Researcher: The target is a fasciclin domain-containing protein from Parvularcula: MTPFRLLFASLLALGVAACGGSSDEASDAAQAGVAEEPAEEQLASTLLEIIQSEARFSTLAAALDAADLETTFDTEGPLTLFAPSNDAFGSLPTGFSVDVLTAPENQALLQQILAYHVLGERVTSSDITGQQTEVPTVGGPMLRIDASGEIVIIGSEPATALVVVPDIEARNGVIHIIDGVLLPPAE

The starting design is a 64-residue minibinder: QSYEDFLEIKRKFDLTDEEFERIGEALKEYMKERGIPPEKAPMYFNALAQFAAIRRRKKRLKNQ

The two are predicted to dock like this:
Amino acid sequence: MTPFRLLFASLLALGVAACGGSSDEASDAAQAGVAEEPAEEQLASTLLEIIQSEARFSTLAAALDAADLETTFDTEGPLTLFAPSNDAFGSLPTGFSVDVLTAPENQALLQQILAYHVLGERVTSSDITGQQTEVPTVGGPMLRIDASGEIVIIGSEPATALVVVPDIEARNGVIHIIDGVLLPPAE
Amino acid sequence: QSYEDFLEIKRKFDLTDEEFERIGEALKEYMKERGIPPEKAPMYFNALAQFAAIRRRKKRLKNQ
């Protein structure tokens, strides 16, 4: 984005538009300066921006980069992401450590695992509370959501996780923080 | 961990005494099963309390 700033600022800094009335108003650099302000982008961050900006998601951010999925979370939606915190990655079985999964030879497996955390629709706590349901994931397999009891559990045994922080709003979706990594069902 | 933290969450979400006890028991069992350190309990309790409040609000709307 560095070139963007230079191009944008240099045009607007000239601010030489004369206002109506007299030509003496050629000092409308203040007016051009006002017009120089970029249009306010969306106030809400994208899913990717939230994941990249928060320290608790540093492991997930690295996984998205290794899987080549960053553009998806920046541009596509509406999505629901069940986002494991850094602590949640500690629940992975020995053969599935984040170091192993992010190795280039495992990119396809990592993509399958990460896609299992994503729903192709907006699902909030209000949508799921009091229910047991199964929803298709972006990866294809169905994901069980059991919000019928006191604890909201995502996934199926033995790879289940609890929703720790629900309803983090993003421009293109919703994040629910979970305390474990979901694994797609074995074939 | 301070019991006061859980009472603050109880007030925040207007939990009944029954809800407070059920959530506490379910959380204790979950944390023991998963080996979760006790210092994380308030974060978990807050999440479960939030869902309990949503469930209660939805139930009241259905009964109106």

How does it sit?

Modeller: Its second and third helices lie across a mostly loop-built target surface, covering hydrophobic Ile151, Leu162 and Val164 and forming salt bridges to Glu150 and Asp87. Every structure and outcome here is computed, not measured. Positions up to 64 are the binder's, and higher ones the target's.

Researcher: The first mutant has Arg34 to Lys and Phe51 to Met. Arg34 hydrogen-bonds to target Thr160; Phe51 touches Ser125, Val152, Val163 and Pro166. Is predicted binding better?

Modeller: No, it's worse, with no reliable pose. Lysine may not reproduce arginine's hydrogen bonds, but neither edit is isolated.

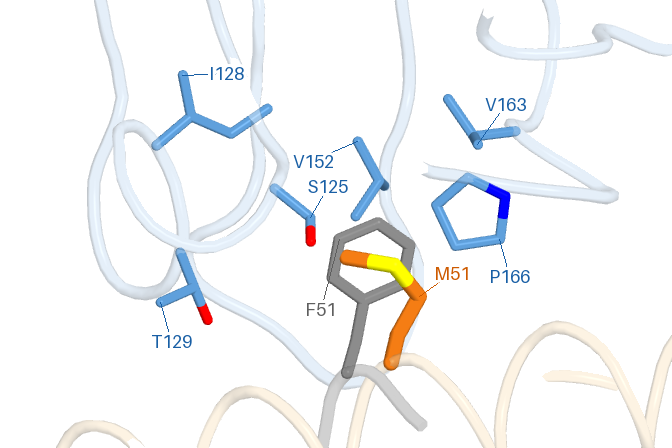
Phe51 to Met near target Ser125, Val152, Val163 and Pro166, with the old side chain gray, the new orange and target residues blue. Dashes in these pictures mark polar contacts in a single prediction; a bond that most other predictions lack is treated as absent in the text.

Researcher: Lys40 to Ala and Leu48 to Lys change residues that meet target Asp87 and the Ile151–Leu162 patch, respectively. Characterise the predicted binding.

Modeller: Impaired, and the placement is uncertain. Losing a salt bridge or putting charge against hydrophobic residues could each explain it.

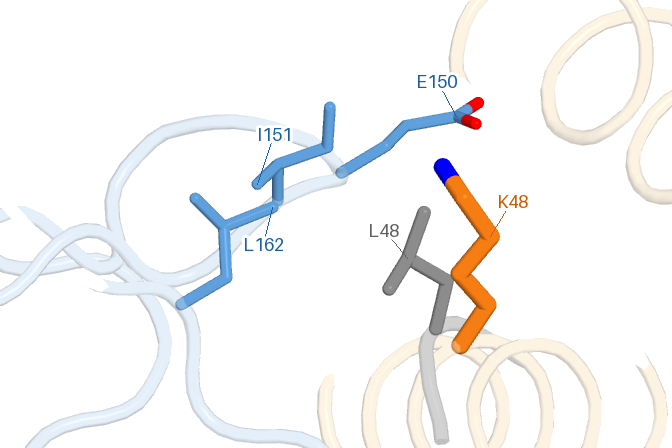
Leu48 to Lys near target Glu150, Ile151 and Leu162.

Researcher: Is Phe51 to Met with Ile54 to Leu expected to increase affinity? Ile54 rests against target Thr129.

Modeller: No; a decrease is expected. Both stay hydrophobic, and without a dependable pose the cause is unclear.

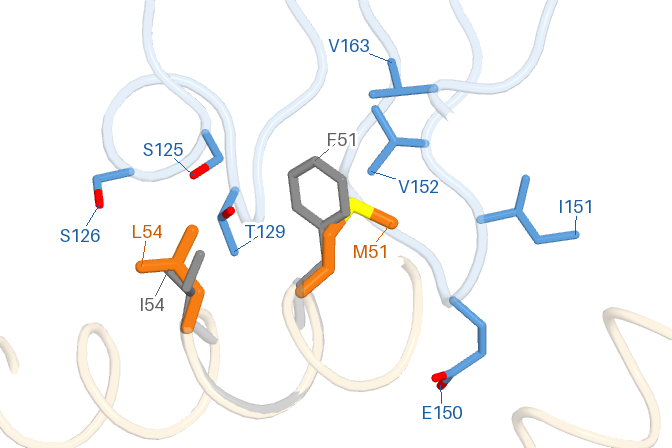
Phe51 to Met and Ile54 to Leu, overlaid on the parent's pose, near target Ser125, Thr129 and Val152.

Researcher: Verdict on Phe51 to Met with Ile54 to Val, at those same contacts?

Modeller: Predicted detrimental, again without a settled pose. Trimming both neighbours may loosen the fit in this sequence.

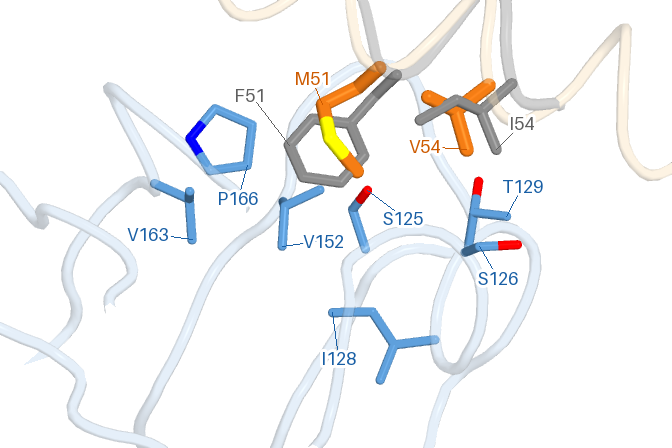
Phe51 to Met and Ile54 to Val near target Ser125, Thr129 and Val152.

Researcher: Classify Leu48 to Phe with Phe51 to Leu, swapping the side chains over target Ile151 and Val152.

Modeller: Detrimental to predicted affinity, with no convincing placement. The composition is identical, so where the bulk sits probably matters.

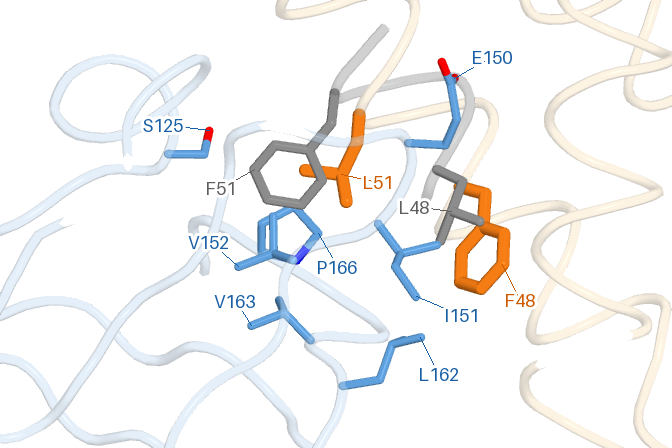
Leu48 to Phe and Phe51 to Leu near target Ile151, Val152 and Leu162.

Researcher: Glu25 has no stable target contact. Is modelled binding better after Glu25 to Lys?

Modeller: Not better; about the same. Ile54 gains contact with target Ser126, but the lysine stays clear of the interface, probably why reversing the charge matters little.

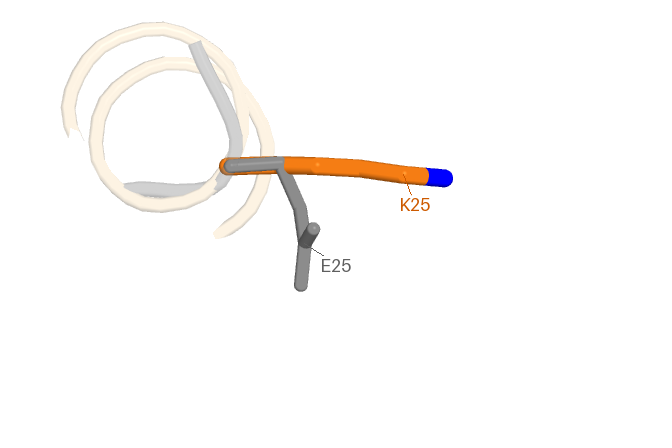
Glu25 to Lys, with no target residue near enough to draw.

Researcher: Characterise Leu27 to Arg with Leu48 to Phe. Leu27 makes no lasting target contact; Leu48 touches Ile151 and Leu162.

Modeller: Predicted binding is essentially unchanged. Arg27 stays off the target and Phe48 keeps leucine's partners, so a ring seems tolerable here. Tyr30 loses its hydrogen bond to Leu162, Phe51 its contact with Ser125, and Arg55 its contact with Thr129.

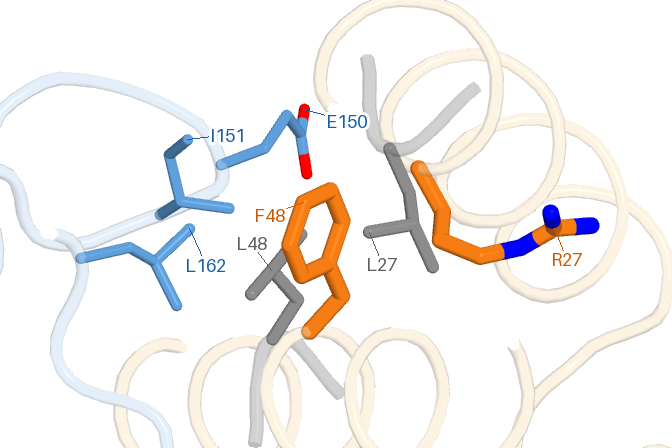
Leu27 to Arg and Leu48 to Phe, with target Glu150, Ile151 and Leu162.

Researcher: Should Met43 to Lys with Arg55 to Leu raise affinity? Met43 covers target Val164; Arg55 touches Thr129, hydrogen-bonds to the Gly149 backbone and pairs with Glu150.

Modeller: No; a decrease is expected, and no pose is trustworthy. Plausibly both are mismatched: charge faces a valine, and a hydrocarbon faces an acid.

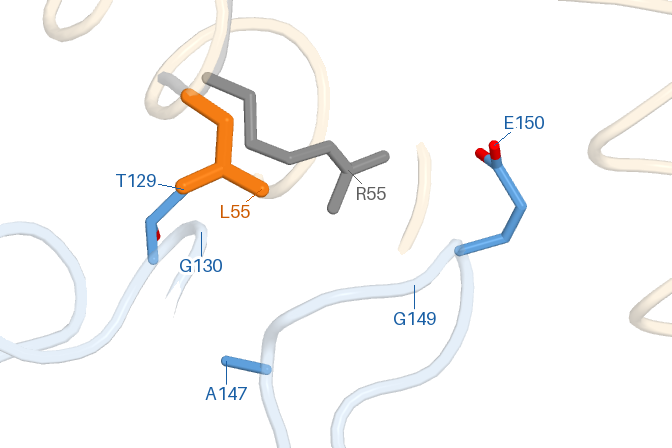
Arg55 to Leu, overlaid on the parent's pose, near target Thr129, Gly149 and Glu150.

Researcher: Verdict on Ile54 to His, where isoleucine touches target Thr129?

Modeller: Predicted neutral. His54 hydrogen-bonds to Ser125 and touches Ser126 and Thr129, so this hydroxyl-rich edge apparently accepts a polar ring. Met43 reaches Val165, Phe51 reaches Ile128, and Gln50 trades Pro166 for a hydrogen bond to Asp167. Extra contacts need not mean improvement.

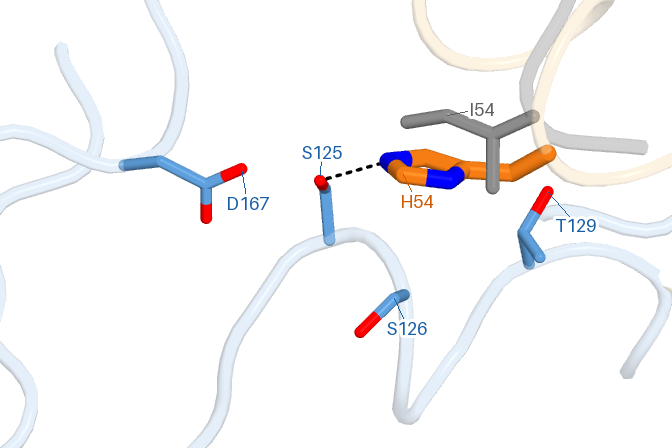
Ile54 to His near target Ser125, Ser126, Thr129 and Asp167.

Researcher: Classify Arg22 to His with Leu48 to Tyr. Arg22 forms a salt bridge with target Glu150; Leu48 meets Ile151 and Leu162.

Modeller: Predicted detrimental, with the pose unresolved. Shorter, mostly uncharged histidine would struggle to keep that bridge, though tyrosine's hydroxyl could also be responsible.

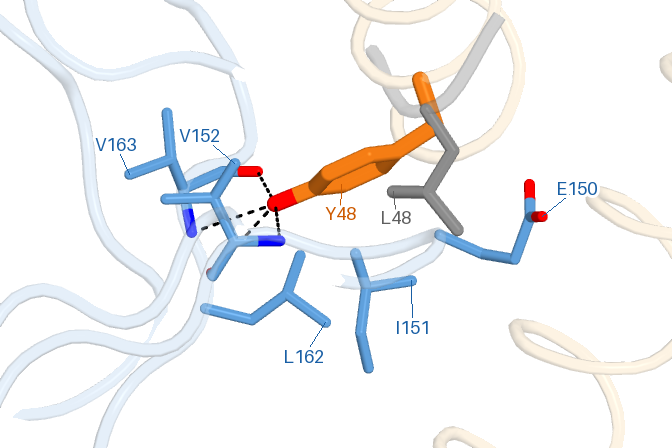
Leu48 to Tyr near target Glu150, Ile151 and Leu162.

Researcher: Ala47 sits against target Val164, and Gln50 against Pro166. Is predicted binding better after Ala47 to Leu and Gln50 to Phe?

Modeller: No, worse, and the binder has no clear placement. The added bulk may hold the helix off the target.

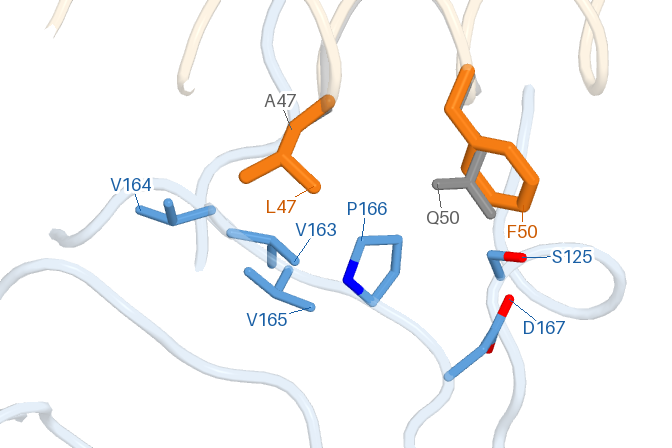
Ala47 to Leu and Gln50 to Phe, overlaid on the parent's pose, near target Val164 and Pro166.

Researcher: Characterise Tyr30 to Phe with Phe51 to Lys. Tyr30 touches target Ile151, Ile153 and Leu162, and hydrogen-bonds to Asp179 and the Leu162 backbone. Phe51 covers Val152 and its neighbours.

Modeller: Impaired in the prediction, with no reliable pose. The hydroxyl goes, but burying lysine's charge among valines is a likely cost.

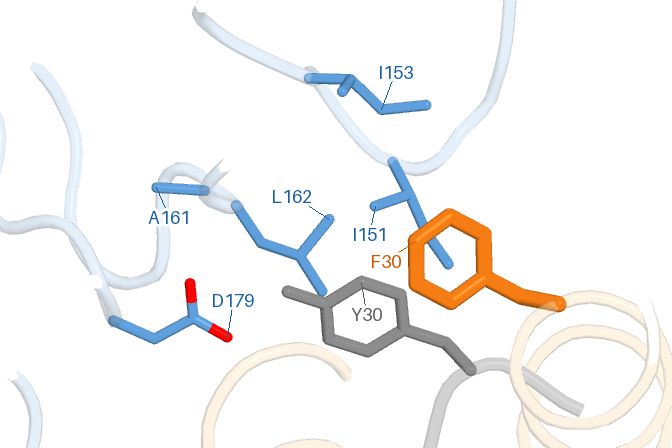
Tyr30 to Phe near target Ile151, Ile153, Leu162 and Asp179.

Researcher: Is higher affinity expected from Tyr30 to Ala with Leu48 to Lys? Both old residues touch target Ile151 and Leu162.

Modeller: No; lower is expected, and the pose is uncertain. That patch probably loses hydrophobic cover while gaining a nearby charge.

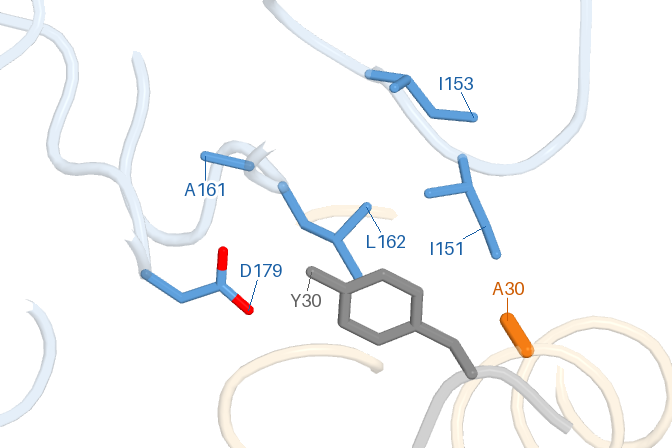
Tyr30 to Ala near target Ile151, Ile153 and Leu162.

Researcher: Verdict on Leu48 to Phe, over that patch, with Lys58 to Leu? Lys58 hydrogen-bonds to the target's Ser126 backbone.

Modeller: Predicted detrimental, without a dependable placement. Phe48 is tolerated alongside Arg27, so suspicion falls on Leu58, whose side chain cannot make that bond.

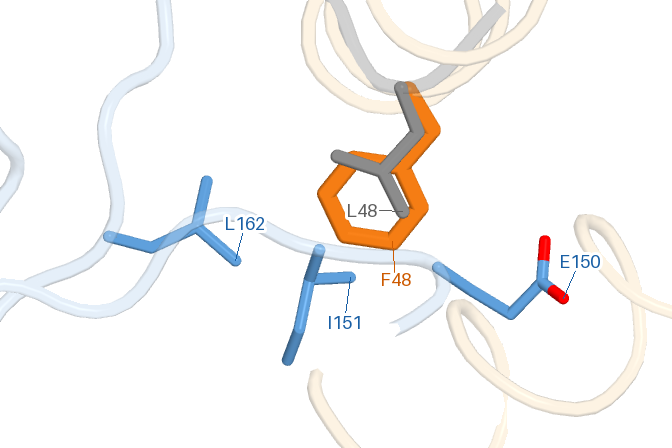
Leu48 to Phe near target Glu150, Ile151 and Leu162.

Researcher: Classify Tyr30 to Phe with Phe51 to Met, at the target's Leu162 and Val152 patches.

Modeller: Strongly enhancing in the prediction; this becomes the parent sequence. Phe30 touches Ile151 and Leu162 without the hydrogen bonds, and Met51 touches Ser125 and Val152. Arg34 gains Leu162 as Leu48 loses it, while Arg55 trades Thr129 for a hydrogen bond to the Glu150 backbone.

Only position 51 differs from the Phe30–Lys51 mutant, so methionine is favored over lysine there. Yet every Met51 mutant retaining Tyr30 fares worse. Dropping the hydroxyl may let the helices settle differently, though neither edit appears alone.

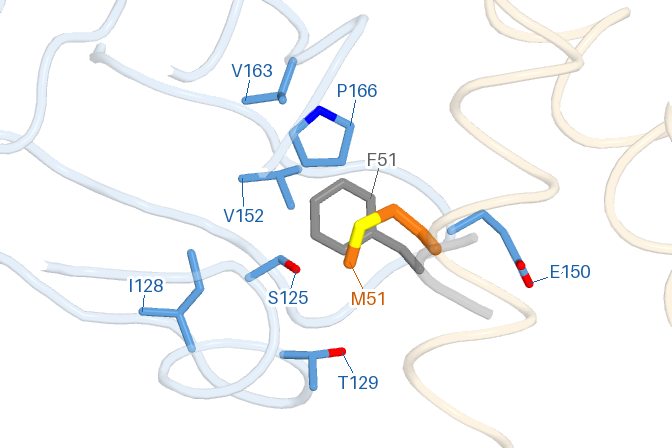
Phe51 to Met near target Ser125, Val152, Val163 and Pro166.

Researcher: In this parent, Leu48 touches target Glu150 and Ile151, while Ile54 only grazes Ser125, Ser126, Thr129 and Asp167. Is predicted binding better after Leu48 to Ala and Ile54 to Val?

Modeller: Better, yes, and both carry forward. The binder shifts: Ala48 touches Glu150, and Val54 settles against Ser125 and Ser126. Tyr44 gains Ile151, and Arg55 regains Thr129 but loses its Glu150 backbone bond. Smaller side chains may allow closer seating. Val54 with Met51 fares worse in the starting sequence, so context appears to matter.

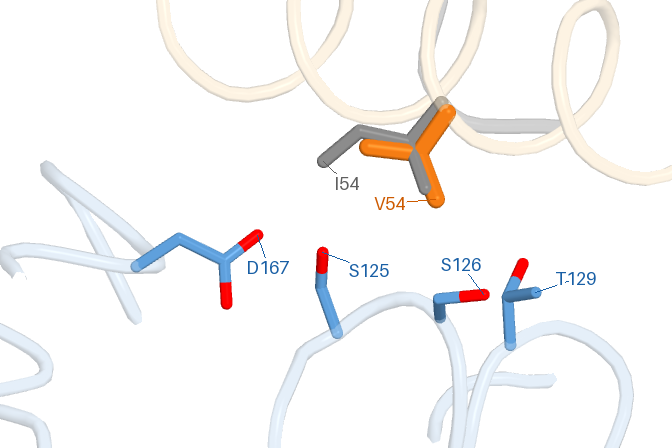
Ile54 to Val, with the old binder overlaid on the new pose, near target Ser125, Ser126 and Thr129.

Researcher: Phe30 now touches target Ile153. Characterise Phe30 to Ile.

Modeller: Improved predicted binding, so it carries forward. The pose moves again and Ile30 meets Leu162. A compact, branched hydrophobe seems to suit this spot better than a ring.

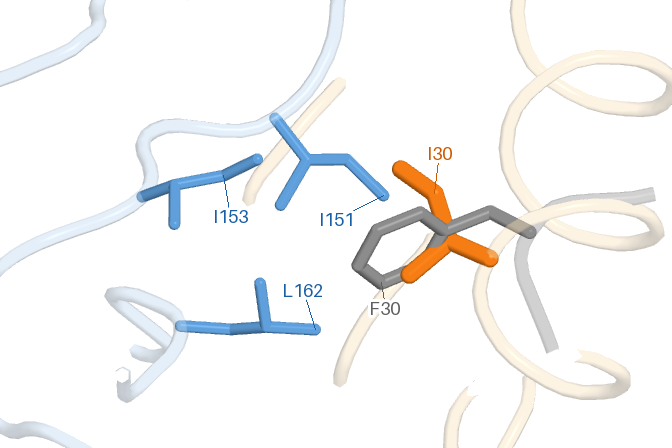
Phe30 to Ile near target Ile151, Ile153 and Leu162.

Researcher: Which design is best overall?

Modeller: That one, with a confident interface and far better predicted binding than the start. It carries Tyr30 to Ile, Leu48 to Ala, Phe51 to Met and Ile54 to Val: QSYEDFLEIKRKFDLTDEEFERIGEALKEIMKERGIPPEKAPMYFNAAAQMAAVRRRKKRLKNQ

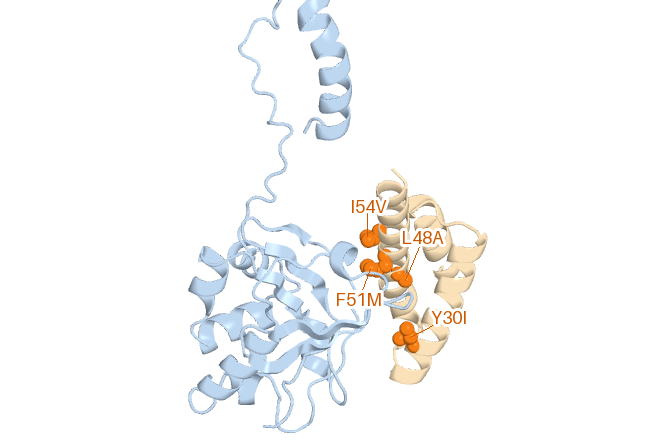
The final complex, with the target pale blue, the binder pale orange and the changed side chains as orange spheres.

Researcher: What does this target want from a binder?

Modeller: The predictions favor a close-fitting hydrophobic centre: Ile30 on target Leu162, Leu27 on Ile151, Met43 and small Ala47 on Val164, and flexible Met51 on Val152 and Pro166. Small residues at 48 and 54 work together in that setting. Tyr44 covers Leu162 and Val164 while hydrogen-bonding to Asp179.

Around the rim, they favor keeping Arg22 and Arg55 for target Glu150, and hydrogen-bond donors Arg34, Gln50 and Lys58 for Thr160, Pro166 and Ser126. They argue against lysine at 43, 48 or 51, extra bulk at 47 and 50, and removing the rim's positive charges, although those warnings all rest on paired edits.